# Working the helix-and-loop face of a TIGR04076 family protein with a 79-residue minibinder

Target, a TIGR04076 family protein from the Asgard group: MAKVKVTVIKKFKSKDVFGEDYKNPKGEIIPECPVFQEGQVLISKDGEKPEGFCGFGWRTIQPEAMVLAFGGNFWESWTEPGTMYVACPDGIRPVCFKLERIEE

Starting binder: SKYGELLVRLLFTVEDYVVLLEAYRSKKGEHFVVVEDRPKSEKEFEFIKRVDFPASEDPYHAIANVAAEKIQDVKAGKR

In silico complex, binder last:
């Protein structure tokens, strides 16, 4: 069972999505994800959530991480073997990740 | 769908197979993953099995586990 390297490739600000800073119903400005930095690398071992990864984000990418960890691939005309691109489910200020199977 | 509400879908390849997994909730509230595959050389998916999971289990977690099991089966020469 292989490790999966998770790289933060792009953070979108709410301004990028809406054309202006998003305000929640309480009037608070929601500018960008506070958890990740672009270029940050985390390692998933045994398909498990890496320390510091947000639980909601991991929930939605865990299936892809598990496929990679066990030696599966996605679509050879879409991504290289051992590689997948995913995004967190945050529709206000999304974060995009690269997943790469690396040797165990 | 004939199985009910589609909750999550996962499409991947392993060795010579394309694998399609779909997690459903039936009208009766049953939760299960439908496993289909096809050889890369074929066009049509074939039903392999249904894997039940508890209604309390996150379908993303369930489908991840079924994917791991299916990959292990294919690597062991099973379909």
């Amino acid at each position: 069972m292989a490790k999966v390297k998770v790289t933060v490739i792009k953070k979108f600000k709410s301004k990028d999505v809406f054309g202006e800073d998003y305000k929640n119903p309480k009037g608070e400005i929601i500018p960008e994800c506070p958890v990740f930095q672009e270029g940050q690398v985390l390692i998933s071992k045994d398909g498990e959530k890496p320390e510091g990864f947000c639980g909601f984000g991991w929930r939605t990418i865990q299936p892809e991480a598990m496929v990679l960890a066990f030696g599966g691939n996605f679509w050879e005309s879409w991504t290289e073997p051992g590689t997948m691109y995913v995004a967190c489910p945050d529709g206000i200020r999304p974060v995009c990740f690269k997943l790469e199977r690396i040797e165990e | 769908s004939k199985y009910g509400e589609l909750l999550v879908r996962l499409l991947f390849t392993v060795e010579d197979y394309v694998v399609l997994l779909e997690a459903y909730r039936s009208k009766k509230g049953e939760h299960f993953v439908v496993v289909e595959d096809r050889p890369k050389s074929e066009k049509e998916f074939e039903f392999i099995k249904r894997v039940d999971f508890p209604a309390s289990e996150d379908p993303y977690h369930a489908i991840a586990n079924v994917a791991a099991e299916k990959i292990q089966d294919v690597k062991a020469g099973k379909r």

Nobody collected binding data here; every structure and every effect below is the output of a structure prediction model.

The target's site was a helix running from Arg59 to Phe70, followed by a loop from Gly71 to Trp75, with Glu48 on a separate loop nearby. It offered greasy surface (Pro63, Met66, Val67, Phe70, Phe74, Trp75) with charge at the edges (Arg59, Glu76). The binder met it with strand 1 and helix 1. On the strand, Leu10 packed on the target's Pro63 and Val67, Leu11 on Trp75, and Phe12 on Val67 and Phe74, while the backbone of Thr13 paired with that of Asn73. On the helix, Tyr60, Ile63, Ala64, Ala68 and Ile71 lay along the target's helix. The binder's Asp58 and Lys40 formed salt bridges with the target's Arg59 and Glu76.

Each mutant below is compared with the parent, meaning the best design up to that point.

## Histidine 31 to tyrosine, asparagine 65 to tyrosine

The binder's His31, on strand 3, had no lasting contact with the target. Asn65, on helix 1, only grazed the target's Met66. The double mutant was predicted to be helpful, and it became the new parent. Tyr31 still touched nothing, while Tyr65 packed on Met66 and hydrogen-bonded to Glu48. An aromatic ring with a polar hydroxyl plausibly suits that mixed spot, though the two replacements were never separated.

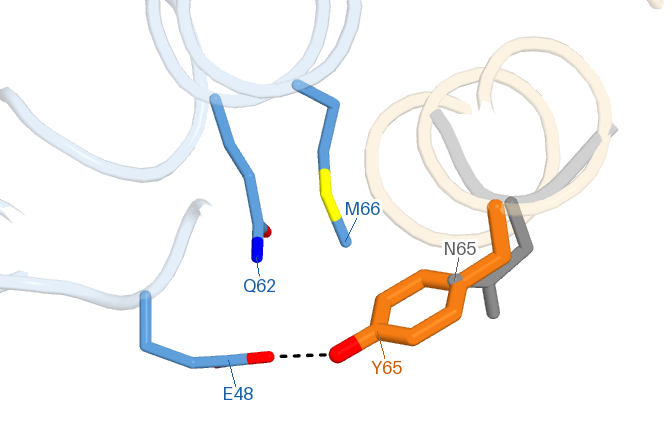
Close-up of asparagine 65 to tyrosine, old side chain in gray and new one in orange, with target residues Glu48, Gln62 and Met66 in blue. Throughout, dashed lines are the polar contacts of just the one model drawn; the text follows the consensus of the predictions, so the two can differ.

## Threonine 13 to serine, alanine 64 to histidine

In the parent, the binder's Thr13 paired backbone to backbone with the target's Asn73, and its side chain also hydrogen-bonded to that residue's backbone. Ala64, mid-helix, packed on Gln62, Pro63 and Met66. This mutant badly underperformed in silico, so the parent stayed. The model gave no pose worth reading contacts from. One possible reason is that histidine is much bulkier than alanine at a closely packed point.

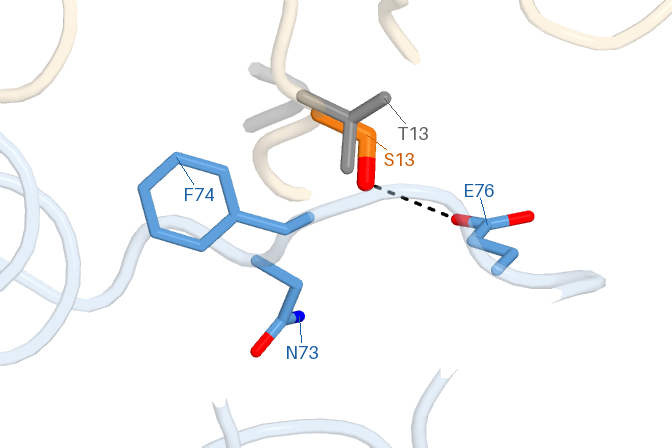
Close-up of threonine 13 to serine, with target residues Asn73, Phe74 and Glu76.

## Threonine 13 to glycine, alanine 64 to leucine, tyrosine 65 to leucine

Two of these positions are those just described. The third, the binder's Tyr65, held the hydrogen bond to the target's Glu48 and the packing on Met66. The triple mutant was predicted to be strongly harmful and was dropped. Its pose was again too uncertain to interpret. Leucine has no polar group to replace tyrosine's bond to Glu48, which may be part of the cost.

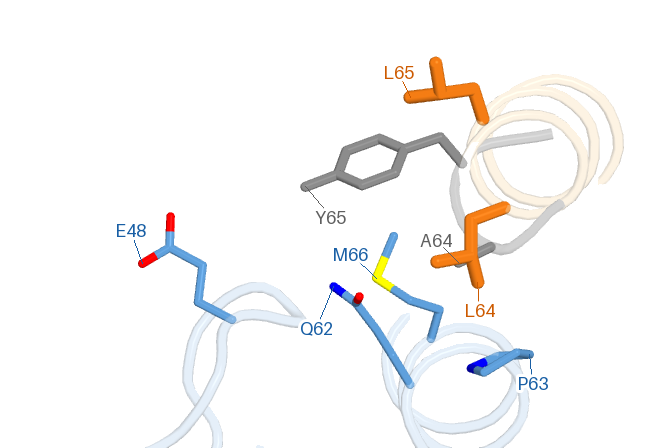
Close-up of alanine 64 to leucine and tyrosine 65 to leucine, with target residues Glu48, Gln62, Pro63 and Met66.

## Threonine 13 to tyrosine, aspartate 58 to proline, glutamine 72 to glutamate

Here Thr13, with its two hydrogen bonds to Asn73, was replaced together with two others on the binder. Asp58, in the loop before helix 1, held a salt bridge to the target's Arg59, and Gln72, late in the helix, packed on Phe70. In silico the mutant fell far behind the parent, which was kept. Tyr13 retained the backbone pairing and spread over Asn73, Phe74, Trp75 and Glu76; Glu72 still packed on Phe70. Pro58 touched nothing, and losing a charge opposite Arg59 is the likeliest explanation.

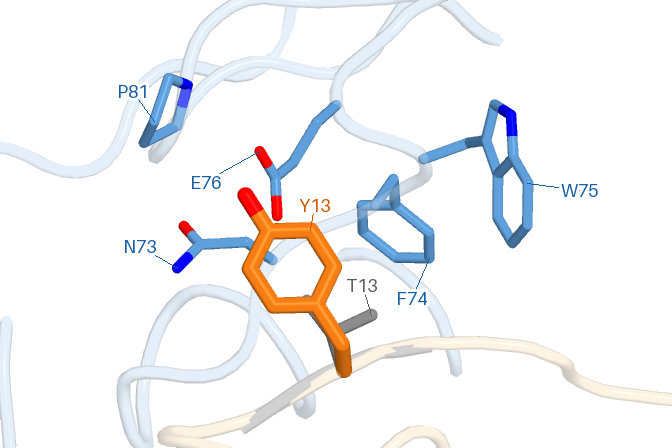
Close-up of threonine 13 to tyrosine, with target residues Asn73, Phe74, Trp75, Glu76 and Pro81.

## Phenylalanine 12 to methionine, lysine 40 to threonine

The binder's Phe12 packed on the target's Val67 and Phe74, and Lys40 held a salt bridge to Glu76. Replacing both was predicted to be very harmful, and the parent stood. Met12 kept Val67 but lost Phe74, and Thr40 made no lasting contact. The side chain of Thr13 did gain a hydrogen bond to the backbone of Phe74. Methionine lacks the aromatic ring that had met Phe74, which may matter here.

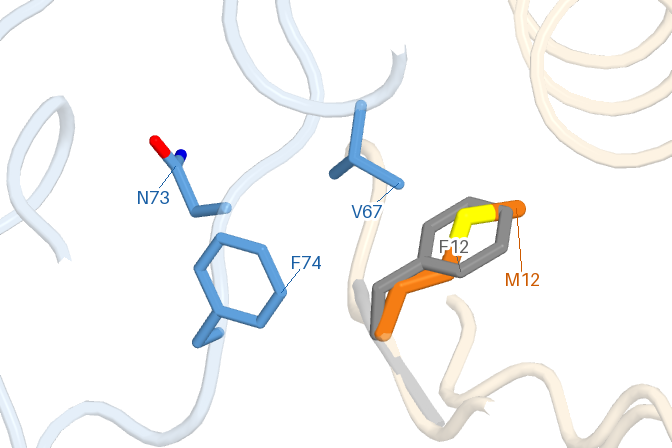
Close-up of phenylalanine 12 to methionine, with target residues Val67, Asn73 and Phe74.

## Leucine 10 to proline, phenylalanine 12 to methionine, isoleucine 63 to valine

The binder's Leu10 packed on the target's Pro63 and Val67, Phe12 on Val67 and Phe74, and Ile63, from the helix, on Pro63. This mutant underperformed by a wide margin and was not carried forward. No trustworthy pose came out. Proline generally fits poorly inside a β-strand, so it is a reasonable suspect, but not an isolated one.

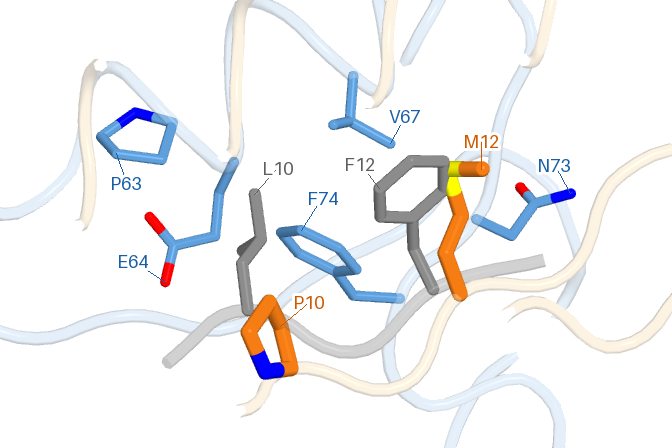
Close-up of leucine 10 to proline and phenylalanine 12 to methionine, with target residues Pro63, Glu64, Val67, Asn73 and Phe74.

## Valine 14 to isoleucine, tyrosine 65 to glutamine, isoleucine 71 to valine

The binder's Val14 brushed the target's Gly71 and Gly72. Tyr65 contacted Glu48 and Met66, and Ile71 packed on Val67 and Phe70. The model judged the combination far worse than the parent, which remained in place. Ile14 packed on Gly72, yet Gln65 lost the bond to Glu48 and most of its hold on Met66, and Val71 reached only Phe70. The smaller greasy surface at 65 and 71 probably outweighed the gain at 14.

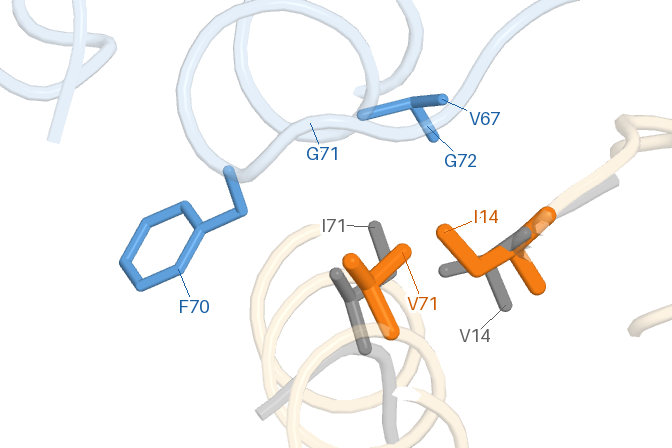
Close-up of valine 14 to isoleucine and isoleucine 71 to valine, with target residues Val67, Phe70, Gly71 and Gly72.

## Leucine 11 to glycine, histidine 61 to threonine, alanine 62 to valine

The binder's Leu11 packed on the target's Trp75. On the helix, His61 only skimmed Gln62, and Ala62 faced away from the target. This mutant outperformed the parent in silico and replaced it. The contacts don't say why: Gly11 merely grazed Phe74 and Trp75, positions 61 and 62 were unchanged in contact, and two interactions vanished, the Thr13 side-chain bond to Asn73 and the Lys40 salt bridge to Glu76. The benefit may lie within the binder itself.

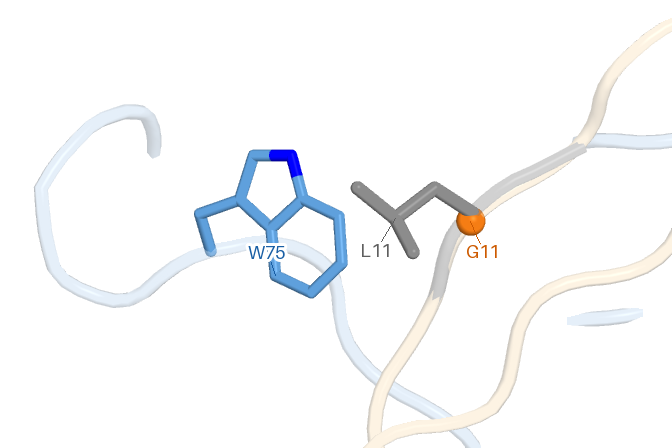
Close-up of leucine 11 to glycine, with target residue Trp75.

## Phenylalanine 12 to aspartate, aspartate 58 to glutamate, alanine 68 to aspartate

Phe12 and Asp58 kept their earlier roles in the new parent, against Val67 and Phe74 and against Arg59. The binder's Ala68, on the helix, packed on the target's Phe70. The triple mutant was predicted to be severely harmful, and the parent was retained. There was no dependable pose. Putting a negative charge where Phe12 had met greasy residues is a likely problem.

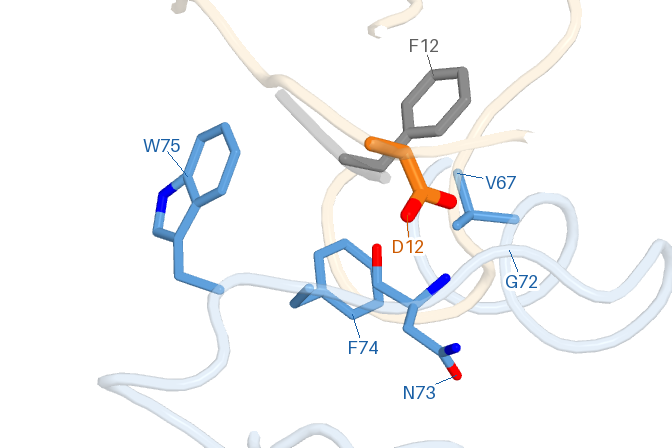
Close-up of phenylalanine 12 to aspartate, laid onto the earlier design's pose, with target residues Val67, Gly72, Asn73, Phe74 and Trp75.

## Leucine 10 to isoleucine, threonine 13 to isoleucine, valine 18 to isoleucine

Leu10 packed on the target's Pro63 and Val67. Thr13 now packed on Trp75 as well as pairing with Asn73, and Val18, on strand 2, also packed on Trp75. These replacements looked harmless together: the mutant came out about level with the parent, which was kept. Ile10 packed on Pro63, Glu64 and Phe74, while Ile13 and Ile18 preserved the old contacts. All three swaps put in a greasy side chain of moderate size, which probably explains the tolerance.

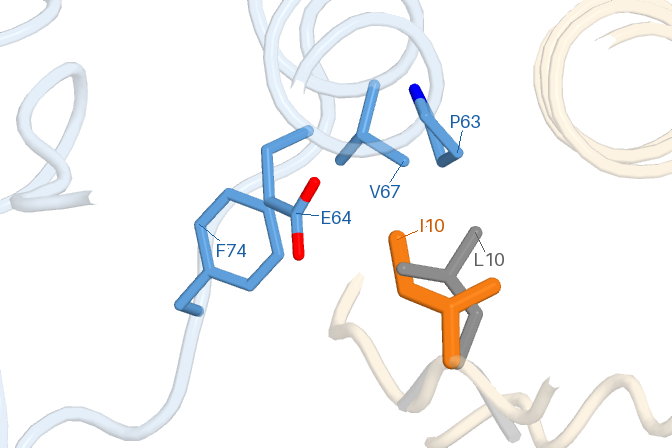
Close-up of leucine 10 to isoleucine, with target residues Pro63, Glu64, Val67 and Phe74.

## Glycine 11 to serine, alanine 64 to glutamine

The binder's Gly11 grazed the target's Phe74 and Trp75; Ala64 packed on Gln62, Pro63 and Met66. The pair heavily underperformed, leaving the parent unchanged. Gln64 kept its packing and even added a hydrogen bond to Gln62. Elsewhere, though, Thr13 and Val18 lost Trp75, and Tyr65 lost its bond to Glu48. The larger side chain at 64 may have disturbed the fit around it.

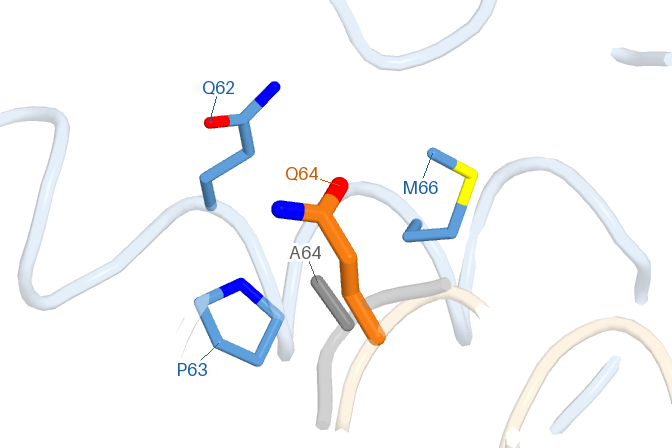
Close-up of alanine 64 to glutamine, with target residues Gln62, Pro63 and Met66.

## Phenylalanine 12 to leucine, isoleucine 63 to tyrosine, alanine 64 to glutamate

All three binder residues sat on greasy parts of the target: Phe12 on Val67 and Phe74, Ile63 on Pro63, and Ala64 on Pro63 and Met66 beside Gln62. The mutant was predicted to be far worse, and the parent held. The pose could not be relied on. Glutamate brings both size and charge to a spot previously filled by a methyl group, a plausible source of trouble.

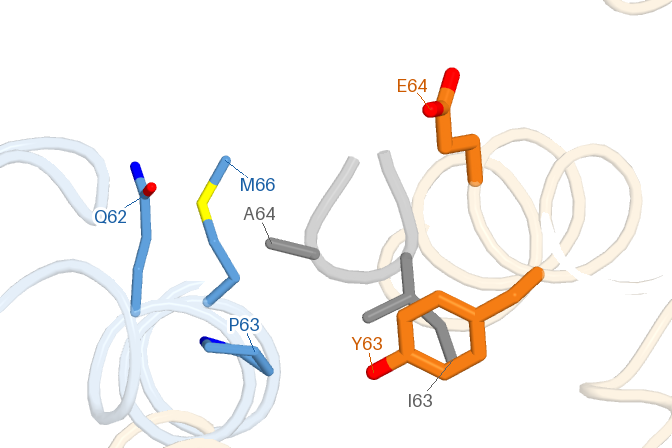
Close-up of isoleucine 63 to tyrosine and alanine 64 to glutamate, laid onto the earlier design's pose, with target residues Gln62, Pro63 and Met66.

## Threonine 13 to lysine, tyrosine 60 to arginine, tyrosine 65 to lysine

Thr13 paired with the target's Asn73 and packed on Trp75, Tyr60 packed on Arg59 and Thr60, and Tyr65 contacted Glu48 and Met66. In silico this was strongly harmful, so nothing was carried forward. Yet new contacts were plentiful: Lys13 formed a salt bridge with Glu76, and Arg60 formed one with Glu64 plus a hydrogen bond to the backbone of Thr60. Lys65, however, touched nothing, and the missing aromatic contact with Met66 may have cost more than the charges earned.

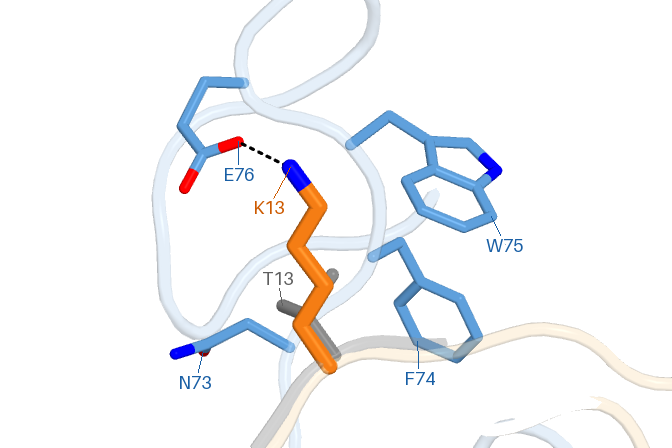
Close-up of threonine 13 to lysine, with target residues Asn73, Phe74, Trp75 and Glu76.

## Aspartate 58 to asparagine, glutamine 72 to serine, lysine 75 to arginine

The binder's Asp58 held its salt bridge to the target's Arg59, Gln72 packed on Phe70, and the side chain of Lys75 hydrogen-bonded to the backbone of Phe70. The mutant fared much worse than the parent, which stayed. The model settled on no reliable pose. Asparagine is neutral and cannot form the salt bridge to Arg59, one likely contributor among three.

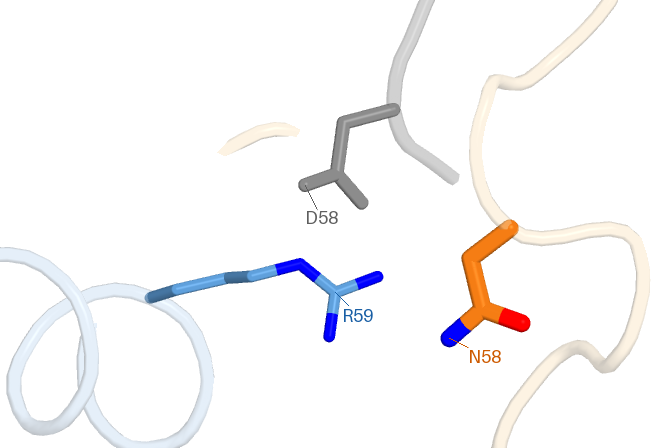
Close-up of aspartate 58 to asparagine, laid onto the earlier design's pose, with target residue Arg59.

## Arginine 9 to lysine, alanine 68 to arginine

The binder's Arg9, on strand 1, made no lasting contact, and Ala68 packed on the target's Phe70. Together the replacements were predicted to be helpful, and the mutant became the parent. Lys9 still touched nothing; Arg68 packed on both Met66 and Phe70. The longer side chain probably covers more of the target's greasy surface, although the credit cannot be formally assigned.

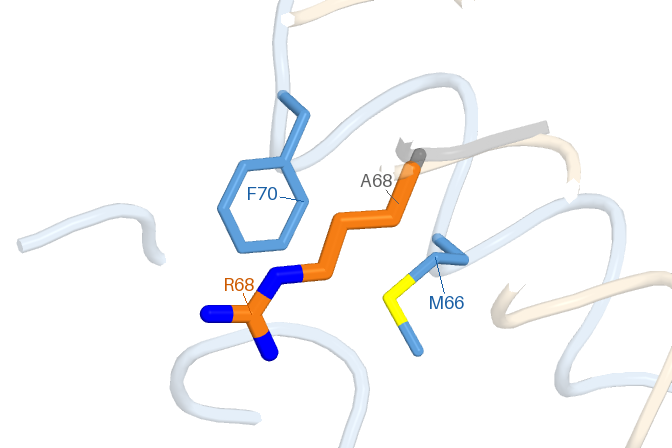
Close-up of alanine 68 to arginine, with target residues Met66 and Phe70.

## Alanine 64 to arginine, lysine 75 to alanine

Ala64 packed on the target's Gln62, Pro63 and Met66, and Lys75 hydrogen-bonded to the backbone of Phe70. This mutant underperformed drastically and was discarded. No pose was firm enough to describe. Alanine's side chain cannot form a hydrogen bond, so the link to Phe70 would be lost, while arginine adds bulk at 64; either could be responsible.

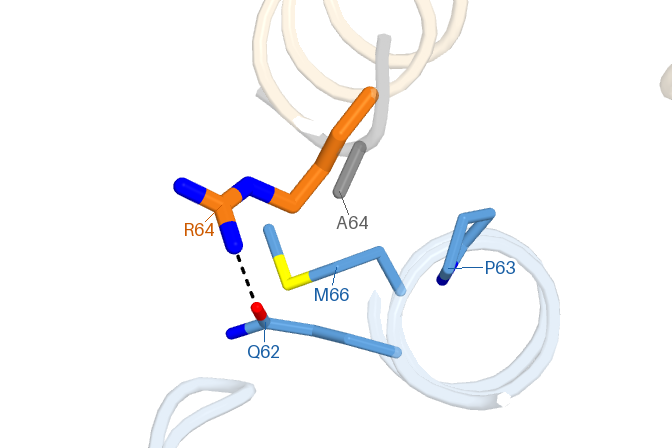
Close-up of alanine 64 to arginine, with target residues Gln62, Pro63 and Met66.

## Threonine 13 to tyrosine, tyrosine 60 to phenylalanine, threonine 61 to valine

Thr13 had its usual contacts with the target's Asn73 and Trp75, Tyr60 packed on Arg59 and Thr60, and Thr61 skimmed Gln62. The result was predicted to be very harmful, and the parent survived. The contacts don't account for it. Tyr13 kept the pairing, packed widely and hydrogen-bonded to Glu76, while Phe60 and Val61 matched their predecessors.

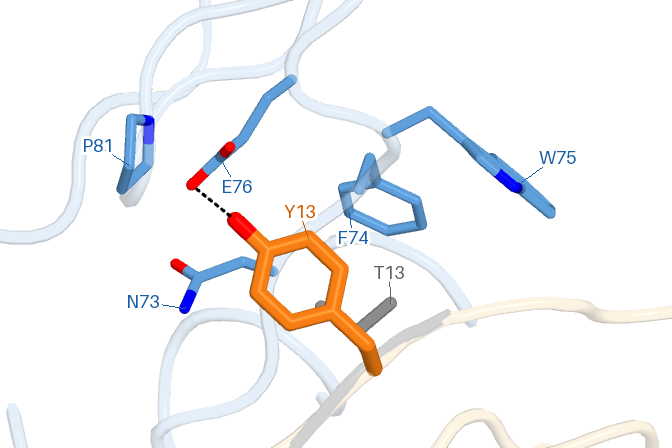
Close-up of threonine 13 to tyrosine, with target residues Asn73, Phe74, Trp75, Glu76 and Pro81.

## Leucine 10 to valine, phenylalanine 12 to leucine

Leu10 packed on the target's Pro63 and Val67, and Phe12 on Val67 and Phe74. The mutant trailed the parent by a large margin and was rejected. Val10 only brushed its old partners. Leu12 kept Val67 but lost Phe74, despite a new hydrogen bond from its backbone to Trp75. Both side chains are smaller than the originals, which probably left greasy surface uncovered.

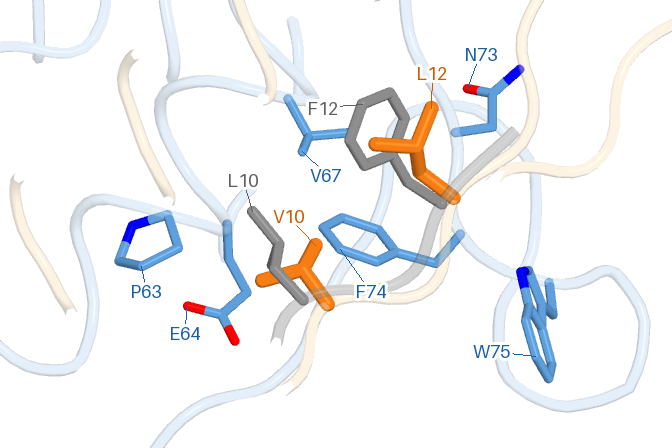
Close-up of leucine 10 to valine and phenylalanine 12 to leucine, with target residues Pro63, Glu64, Val67, Asn73, Phe74 and Trp75.

## Isoleucine 71 to valine, lysine 75 to histidine

Near the end of the binder's helix, Ile71 packed on the target's Val67 and Phe70, and Lys75 hydrogen-bonded to the backbone of Phe70. Replacing both was predicted to be highly harmful, so the parent stayed. The pose was too unsure to show what became of either contact. Histidine is shorter than lysine and may not reach as well.

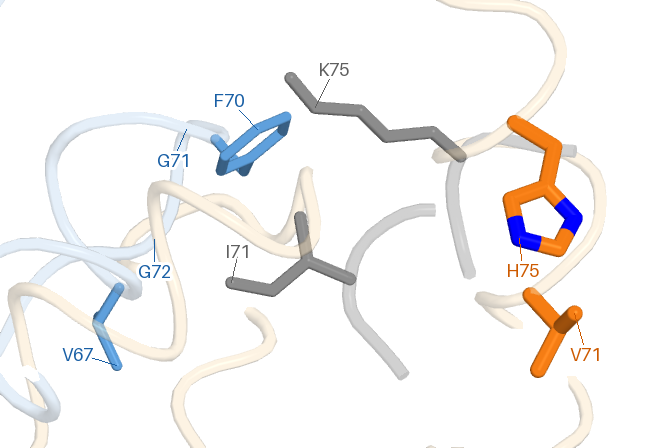
Close-up of isoleucine 71 to valine and lysine 75 to histidine, laid onto the earlier design's pose, with target residues Val67, Phe70, Gly71 and Gly72.

## The final design

The best design overall was the mutant that introduced Lys9 and Arg68. It also carried Tyr31, Tyr65, Gly11, Thr61 and Val62, and was predicted to be far better than the starting binder.

Final binder: SKYGELLVKLGFTVEDYVVLLEAYRSKKGEYFVVVEDRPKSEKEFEFIKRVDFPASEDPYTVIAYVAREKIQDVKAGKR

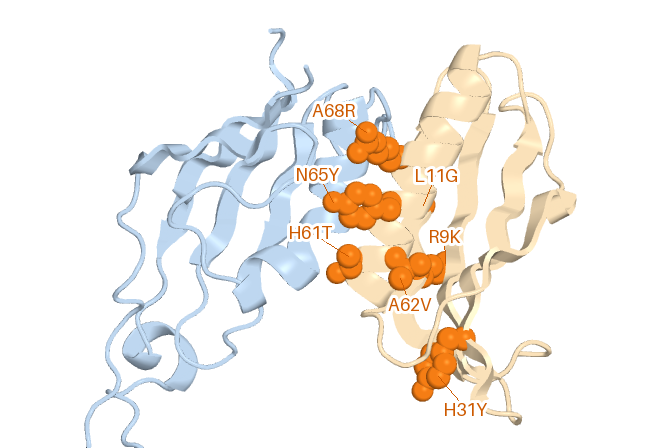
The whole final complex, target in pale blue and binder in pale orange, with the side chains that differ from the start as orange spheres.

## What this target wants from a binder

Every mutant combined replacements, so these lessons describe what the predictions favor, not proven single effects.

On strand 1, they favor a greasy side chain at 10 (leucine, with isoleucine tolerated) and phenylalanine at 12, against the target's Pro63, Val67 and Phe74. Methionine, leucine and aspartate at 12 all appeared in mutants that did far worse. Position 13 pairs with Asn73 through its backbone; threonine or isoleucine served there, while mutants with glycine, serine, tyrosine or lysine fell well behind. Extra contacts alone were therefore a poor guide.

On helix 1, the predictions favor isoleucine at 63 and 71, and small alanine at 64, where every larger replacement came with a steep loss. Tyrosine at 65 suits the pairing of Met66 with Glu48, and arginine at 68 can lie across Met66 and Phe70. Tyrosine at 60 is best left alone.

At the edges, aspartate 58 facing Arg59 and lysine 75 reaching the backbone of Phe70 are worth keeping. The things to avoid are charge at position 12, bulk at 64, and trimming the greasy side chains that cover the target's helix.